A leucine on one of the target's strands draws side chains from both helices of the starting binder, a 64-residue miniprotein. The target is a GntR-family transcriptional regulator from Eubacteriales, possibly just one domain of it.

Target sequence: MGCNKMAKMTLKEQVYNQIFDDIAQGKYQANDILTESKLMEKYQVSKSPVREALIELCKDEVIHSLPRLGYQVVLITLKEVLDILEYRTDIEISGLRRGFAAMTDQDIEDLVNIAPKEGEESHAPNWDRNYVFHLRLYQINGNEYGYRELQKTIKQSSRYVSQYFQSAWKKGSAYTSTYHKDIVACLKARDLEGACRMLETDIVSIKDEIQRMHDF

Starting binder: SEEEILEEALEIVKEAIEDVIEEVLNNDLDDDDRDKSFEILRFLWTMKLYLEDALYIVRERAAQ

In silico complex, binder last:
Amino acid sequence: MGCNKMAKMTLKEQVYNQIFDDIAQGKYQANDILTESKLMEKYQVSKSPVREALIELCKDEVIHSLPRLGYQVVLITLKEVLDILEYRTDIEISGLRRGFAAMTDQDIEDLVNIAPKEGEESHAPNWDRNYVFHLRLYQINGNEYGYRELQKTIKQSSRYVSQYFQSAWKKGSAYTSTYHKDIVACLKARDLEGACRMLETDIVSIKDEIQRMHDF
Amino acid sequence: SEEEILEEALEIVKEAIEDVIEEVLNNDLDDDDRDKSFEILRFLWTMKLYLEDALYIVRERAAQ
């Protein structure tokens, strides 16, 4: 998969991305109801591409259809997020094991370029970069179906984590580290078991931080 | 118990959600009244979410 590569973006895809970005930026709040007419007005787009984008957002579980009312912007429960992170752990580790034998030096270099460089971490996690890393790693095993399902899962968990951490992070202590450098180091050393441990740690560290924020 | 209190609160919120949805669907509200009802639903769904999360946490502590 080529990062930033665009063949052509349909009007539906443009509307999809606009809605998704507005949700991620907080312009649409969790549990807001979106309607076709208001979206057509806001984005100056006709009904057909708006409807098509809403269908795709429903398929990706970003919104839920409410018959005769509109579409609800989804925020998933704590339990659901923890379940998703557990599912991610199982699938991503399995994908890494399955793809490891075919992994090339170029695959590893691509992952190096996605992982944060020394001193690059910000106070807030870069969730787009996190997406790209996990998906690129999974892609090596060649399971196209699994890739599409993981993409949906990662979008869901990252959106929840982003919205959740915006309200809960204290000044100067934002979660800023990932274990992506540690994973890459293991891959360079051709240490599959080490890479699997670091991948699990990467995902579990997010789960642990979410649970810590809910401790009374 | 904390669990019983939260379960009762959750049931009340669920019923309120159903009532507001029924009002919107069964009445011919103008745009302003419909928008107000949507704001109420957003608030109620957010309350429902917080109660569900609190119940999960209480139940997890009890299972330890």
């Amino acid at each position: 998969m080529g990062c930033n590569k665009m063949a052509k973006m349909t009007l539906k895809e443009q509307v999809y991305n606009q809605i998704f970005d507005d949700i991620a930026q907080g312009k649409y709040q969790a549990n807001d109801i979106l309607t076709e007419s208001k979206l057509m007005e806001k984005y100056q787009v006709s009904k057909s591409p708006v409807r098509e984008a809403l269908i795709e957002l429903c398929k990706d579980e970003v919104i839920h259809s409410l018959p005769r009312l509109g579409y609800q912007v989804v925020l998933i429960t704590l339990k659901e997020v923890l379940d998703i992170l557990e599912y991610r752990t199982d699938i991503e580790i399995s994908g890494l094991r399955r793809g490891f034998a075919a992994m090339t030096d170029q695959d590893i270099e691509d992952l190096v370029n996605i992982a944060p460089k020394e001193g690059e971490e910000s106070h807030a996690p870069n969730w787009d970069r996190n997406y790209v890393f996990h998906l690129r790693l999974y892609q090596i095993n060649g399971n196209e179906y699994g890739y599409r399902e993981l993409q949906k899962t990662i979008k869901q968990s990252s959106r929840y984590v982003s919205q959740y951490f915006q309200s809960a992070w204290k000044k100067g202590s934002a979660y800023t580290s990932t274990y992506h450098k540690d994973i890459v180091a293991c891959l360079k050393a051709r240490d599959l078991e080490g890479a699997c441990r670091m991948l699990e740690t990467d995902i579990v560290s997010i789960k642990d931080e979410i649970q810590r924020m809910h401790d009374f | 118990s904390e669990e019983e209190i939260l379960e009762e609160a959750l049931e009340i919120v669920k019923e309120a959600i159903e009532d507001v949805i029924e009002e919107v669907l069964n009445n011919d509200l103008d745009d302003d009244d419909r928008d107000k009802s949507f704001e109420i639903l957003r608030f109620l769904w957010t309350m429902k979410l917080y109660l569900e999360d609190a119940l999960y946490i209480v139940r997890e502590r009890a299972a330890q």

That leucine is the target's L69. The binder's first helix meets the target there, while its second runs across the site from K38, past N31 and L78, to F216. All structures and changes in binding described here come from computation, not experiment.

## Positions 21 and 45

The first variant changes I to W at position 21, against the target's L69, and W to L at position 45, which lies on the target's N31, I33, L66 and Q72. It is a much poorer predicted binder, and the starting design stays. No reliable placement emerges, so neither substitution can be singled out.

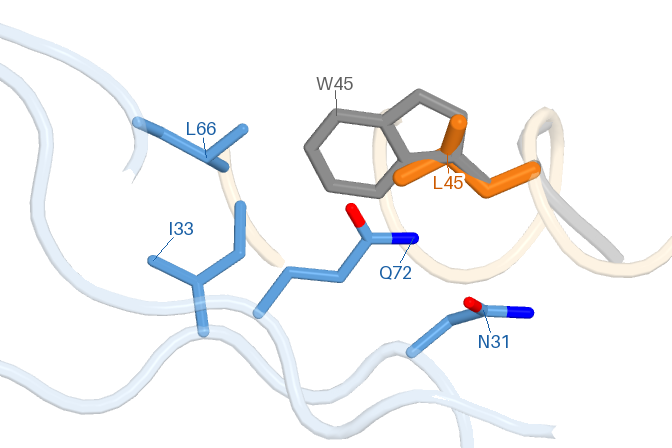
The W to L change at position 45 with the target's N31, I33, L66 and Q72; in close-ups, old side chains are gray, new ones orange and target residues blue. The close-ups each come from a single predicted structure, whose polar contacts are dashed; some don't hold up in repeat predictions, and the text doesn't count them.

## Position 49

Next comes L to V at position 49, where the leucine touches the target's L75 and T77. This is a better predicted binder and becomes the working design. Valine keeps both contacts, so the smaller side chain may simply fit more comfortably against this loop.

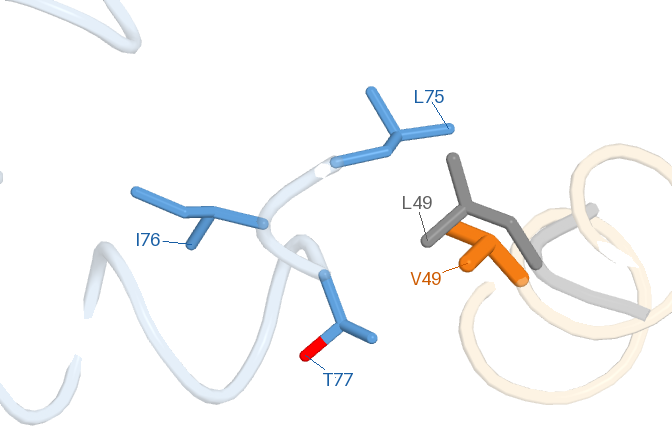
The L to V change at position 49, with the target's L75, I76 and T77.

## Positions 56 and 61

Here Y to N at position 56 accompanies R to D at position 61. The tyrosine rests on the target's L78, K79 and L82, and the arginine grazes its F216. The result is a far poorer predicted binder. Neither new residue holds a contact, and the binder's V49 and D53 lose the target's T77 and L78, respectively. Short polar groups probably cannot cover this largely hydrophobic patch.

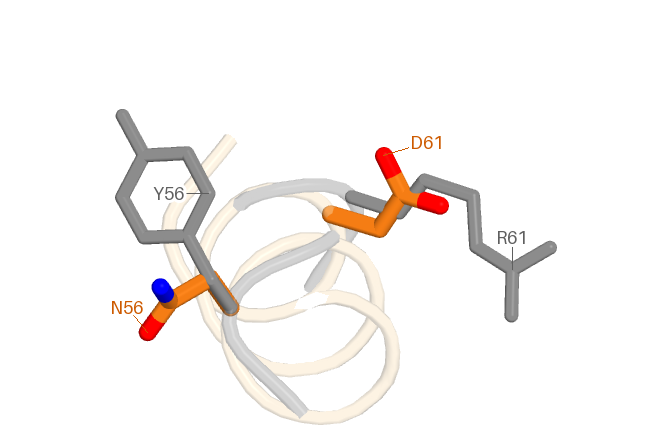
The Y to N change at position 56 and R to D at position 61, with the old binder laid onto the new pose and no target residue near enough to draw.

## Position 46

The substitution T to H at position 46 replaces a hydrogen-bond partner of the target's N31. It gives a poorer predicted binder. Histidine keeps that bond and adds contact with the target's A30 and L75, so the contacts do not explain the decline.

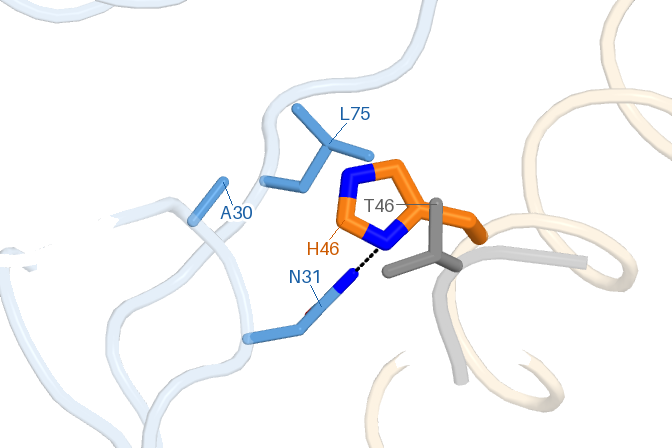
The T to H change at position 46, with the target's A30, N31 and L75.

## Position 46 again

With T to Q at position 46, the same threonine bonded to the target's N31 is exchanged. This one is a much poorer predicted binder. Glutamine loses the bond and only brushes the target's N31 and L75, while the binder's R42 eases away from the target's D32. Both replacements are larger than threonine, which suggests limited room.

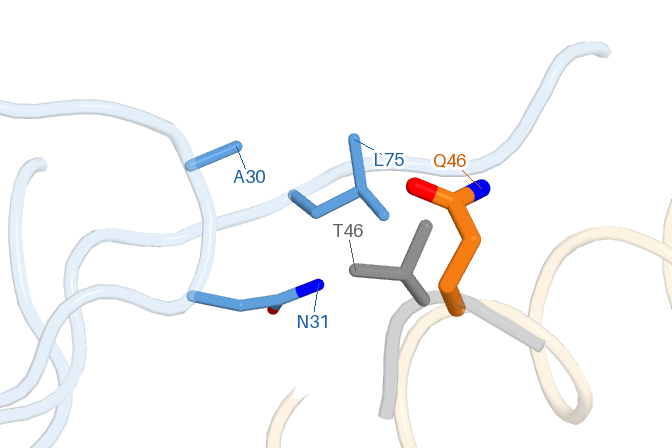
The T to Q change at position 46, with the target's A30, N31 and L75.

## Position 45

Now W to Q at position 45 exchanges the ring lying on the target's N31, I33, L66 and Q72. A far poorer predicted binder results. Of those partners glutamine retains only N31, probably because it lacks a broad nonpolar face to cover the strands.

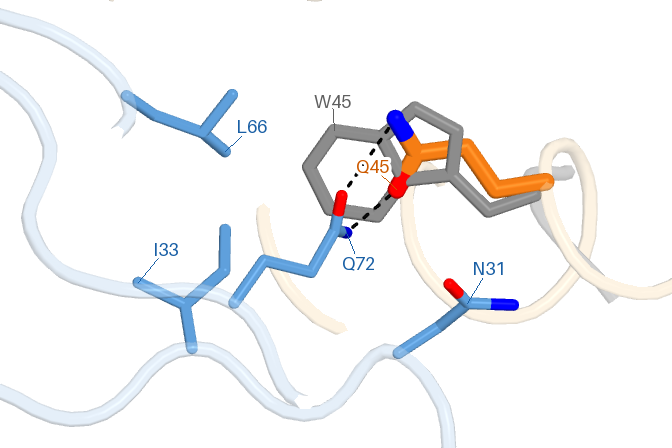
The W to Q change at position 45, with the target's N31, I33, L66 and Q72.

## Position 35

The change D to Q at position 35 neutralizes an aspartate that forms a salt bridge with the target's K38. The variant is a comparable predicted binder and is not carried forward. Glutamine hydrogen-bonds to the same lysine, so the charge itself seems dispensable.

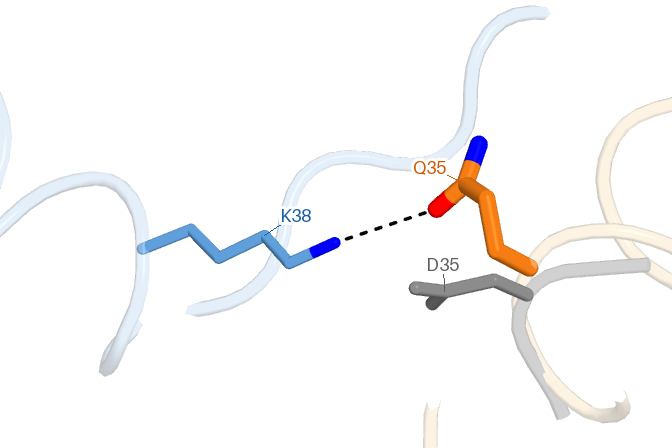
The D to Q change at position 35, with the target's K38.

## Positions 34 and 41

This variant pairs R to K at position 34, which skims the target's R68 and L69, with L to P at position 41, in light contact with its I33. It is a much poorer predicted binder. Lysine skims the same residues, proline holds no contact, and the binder's V24 and R42 lose packing against the target's L69 and Q29, respectively. A proline distorting the helix is the likely cause, though it is not tested alone.

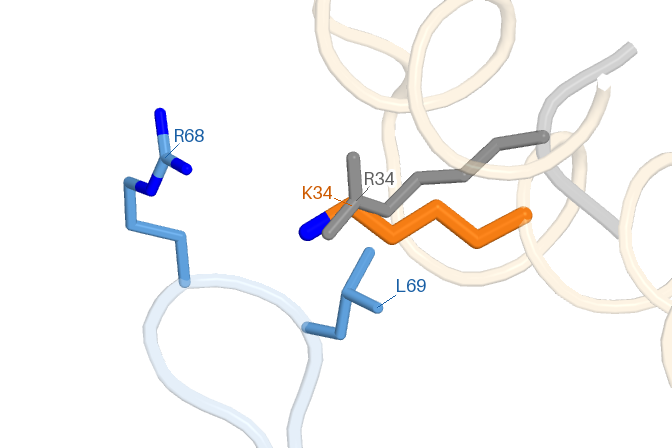
The R to K change at position 34, with the target's R68 and L69.

## Positions 41 and 57

Here L to I at position 41, grazing the target's I33, joins I to N at position 57, which sits against its L78, H214 and F216. Together they make a poorer predicted binder. The new isoleucine meets I33 more fully, but the binder's W45 loses the target's I33 and L66. Asparagine only brushes the target's L78 and H214, so lost nonpolar contact at either spot could be responsible.

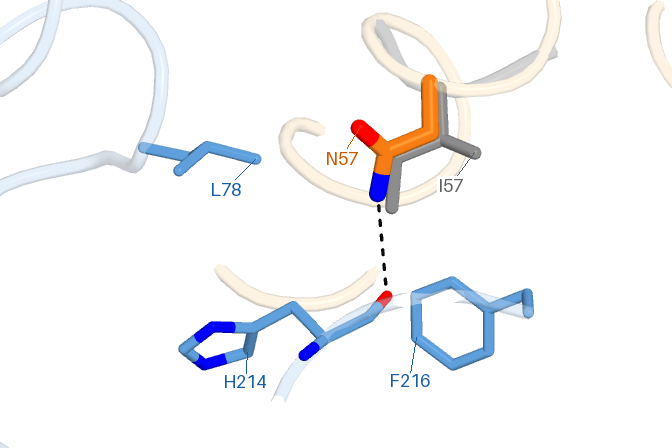
The I to N change at position 57, with the target's L78, H214 and F216.

## Positions 49 and 61

The substitutions are V to F at position 49, on the target's L75 and T77, and R to I at position 61, just reaching its F216. The combination is a far poorer predicted binder. Phenylalanine adds the target's I76, but the new isoleucine finds no lasting partner and the binder's I57 loses the target's H214. The ring may prop the helix away, consistent with valine outdoing leucine, although position 61 could contribute.

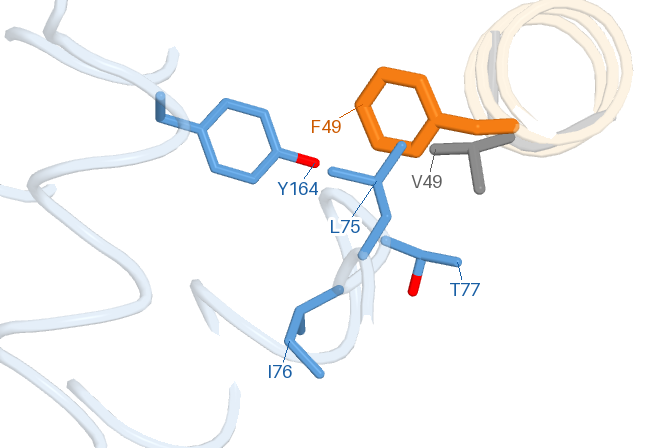
The V to F change at position 49, with the target's L75, I76, T77 and Y164.

## Position 53

The substitution D to E at position 53 lengthens a residue that touches the target's L78 and hydrogen-bonds to its backbone. It yields a much poorer predicted binder. Glutamate keeps both interactions, but the binder's Y56 and I57 lose the target's L78, and Y56 also loses L82. The extra methylene probably holds the helix too far out.

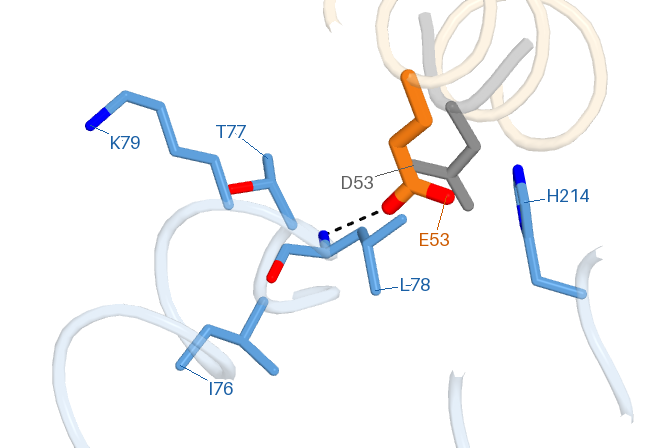
The D to E change at position 53, with the target's I76, T77, L78, K79 and H214.

## Positions 21 and 42

This time I to F at position 21, on the target's L69, comes with R to L at position 42. The arginine hydrogen-bonds to the target's Q29, touches N31 and forms a salt bridge with D32. The variant is a far poorer predicted binder, with no dependable docked structure. Leucine cannot make those polar bonds, and phenylalanine may crowd its surroundings, but the effects cannot be separated.

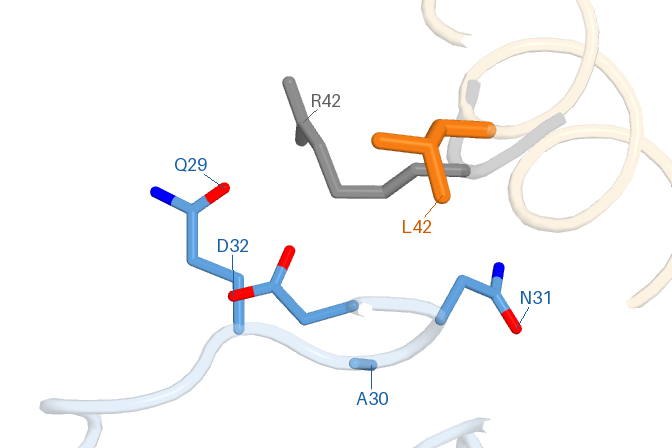
The R to L change at position 42, with the target's Q29, A30, N31 and D32.

## Position 35 again

With D to E at position 35, the partner of the target's K38 grows longer. As a predicted binder it is about level, and the working design stays. The salt bridge persists, and the binder's A54 and R61 settle against the target's F216 without evident benefit. The flexible lysine presumably accommodates either length.

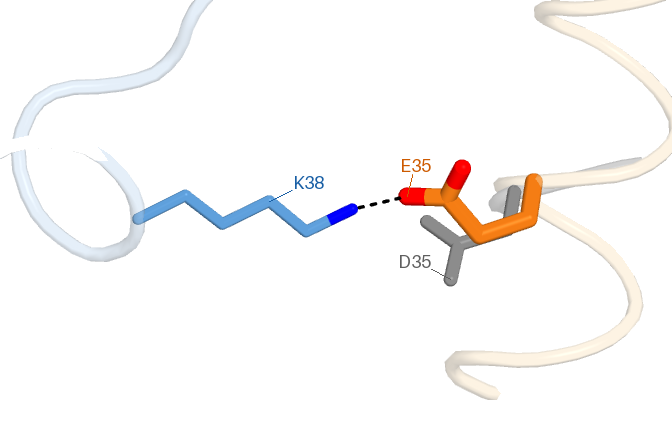
The D to E change at position 35, with the target's K38.

## Positions 21 and 56

Here I to A at position 21, against the target's L69, is combined with Y to I at position 56, on its L78, K79 and L82. This is a much poorer predicted binder. Alanine scarcely reaches L69, and isoleucine misses L82, though the binder's T46 picks up the target's L75. Thinner hydrophobic cover at either end could account for it.

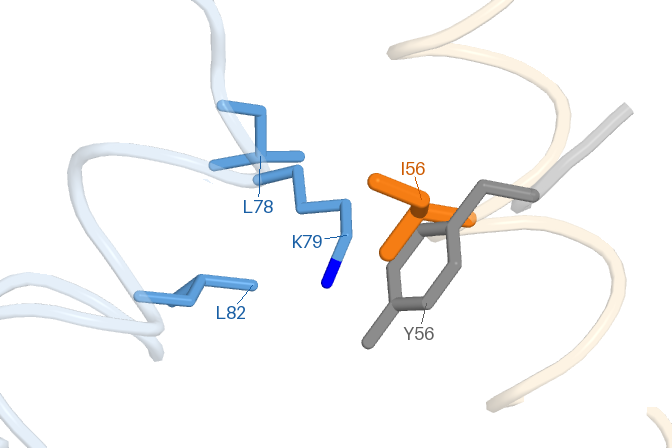
The Y to I change at position 56, with the target's L78, K79 and L82.

## Positions 42 and 45

The variant carries R to K at position 42, beside the target's Q29, N31 and D32, and W to F at position 45, over its N31, I33, L66 and Q72. It is a better predicted binder and becomes the working design. Lysine preserves the hydrogen bond to Q29 and the salt bridge to D32, while phenylalanine gives up only I33. The binder's F38 gains the target's T35 and L69, and its R34 hydrogen-bonds to the L69 backbone. Slimmer side chains may let the helix seat more closely, though neither can be credited alone.

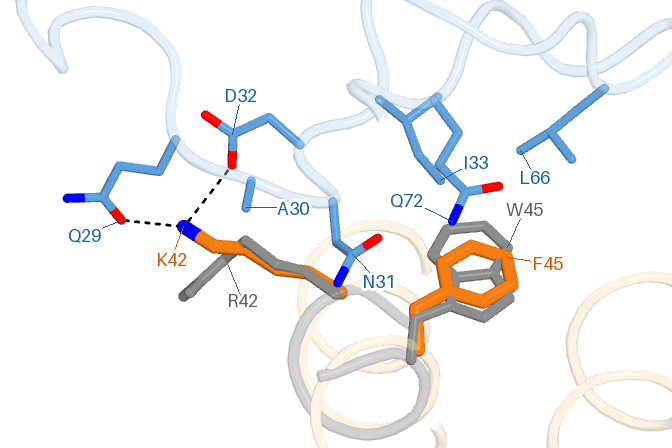
The R to K change at position 42 and W to F at position 45, with the target's Q29, A30, N31, D32, I33, L66 and Q72.

## Positions 24 and 41

Next, V to A at position 24, touching the target's L69, accompanies L to H at position 41, now resting on its I33. The outcome is a far poorer predicted binder that cannot be placed with confidence. Both substitutions reduce hydrophobicity and might disturb the interface or the packing between the binder's helices.

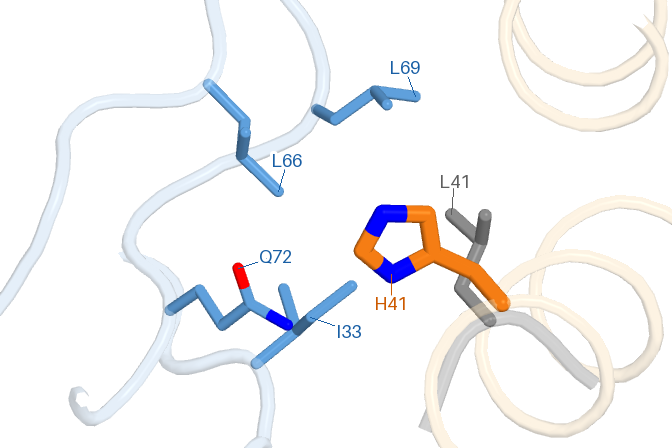
The L to H change at position 41, with the target's I33, L66, L69 and Q72.

## Position 38

The substitution F to E at position 38 replaces a ring lying on the target's I33, T35 and L69. It produces a much poorer predicted binder. Glutamate keeps I33 and forms a salt bridge with the target's K38, but loses T35 and L69. Farther along, the binder's Y56 and R61 let go of the target's F216 and the D215 backbone, respectively. An ion pair apparently cannot replace the ring's packing.

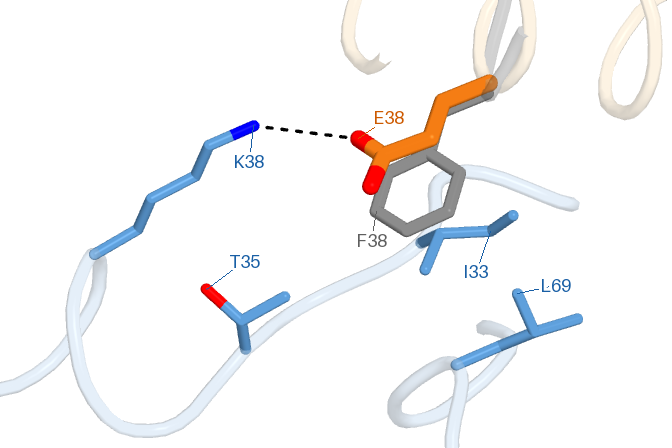
The F to E change at position 38, with the target's I33, T35, K38 and L69.

## What the target wants

The best design carries L to V at position 49, R to K at position 42 and W to F at position 45. It is a far better predicted binder than the start, with a confidently modelled interface.

Final binder: SEEEILEEALEIVKEAIEDVIEEVLNNDLDDDDRDKSFEILKFLFTMKVYLEDALYIVRERAAQ

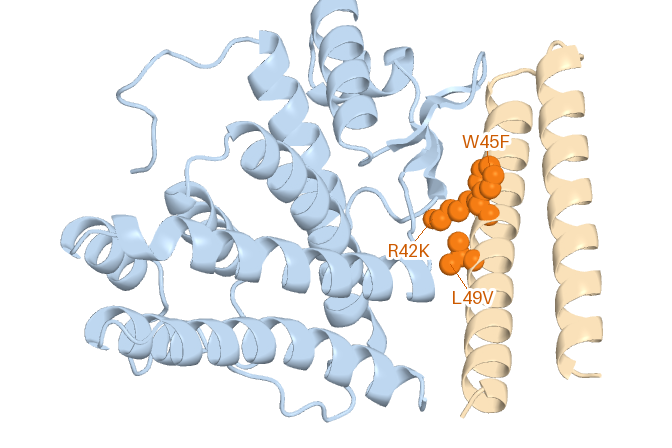
The final complex, with the target pale blue, the binder pale orange and side chains that differ from the start as orange spheres.

The predictions favor aromatic rings at binder positions 38 and 45, covering the target's strands around I33, L66 and L69. Between them, position 42 suits a positive side chain reaching the target's Q29 and D32. Where the helix crosses the target's loops, compact residues do best: threonine at 46, valine at 49 and aspartate at 53, bonded to the backbone of the target's L78.

Binder I21, V24 and L41 near the target's L69 and I33, and Y56 and I57 around its L78, appear worth keeping, although they are only changed in pairs. Position 35 tolerates aspartate, glutamate or glutamine. The predictions argue against polar replacements for the rings, extra bulk at 46, 49 or 53, and probably proline within the binding helix.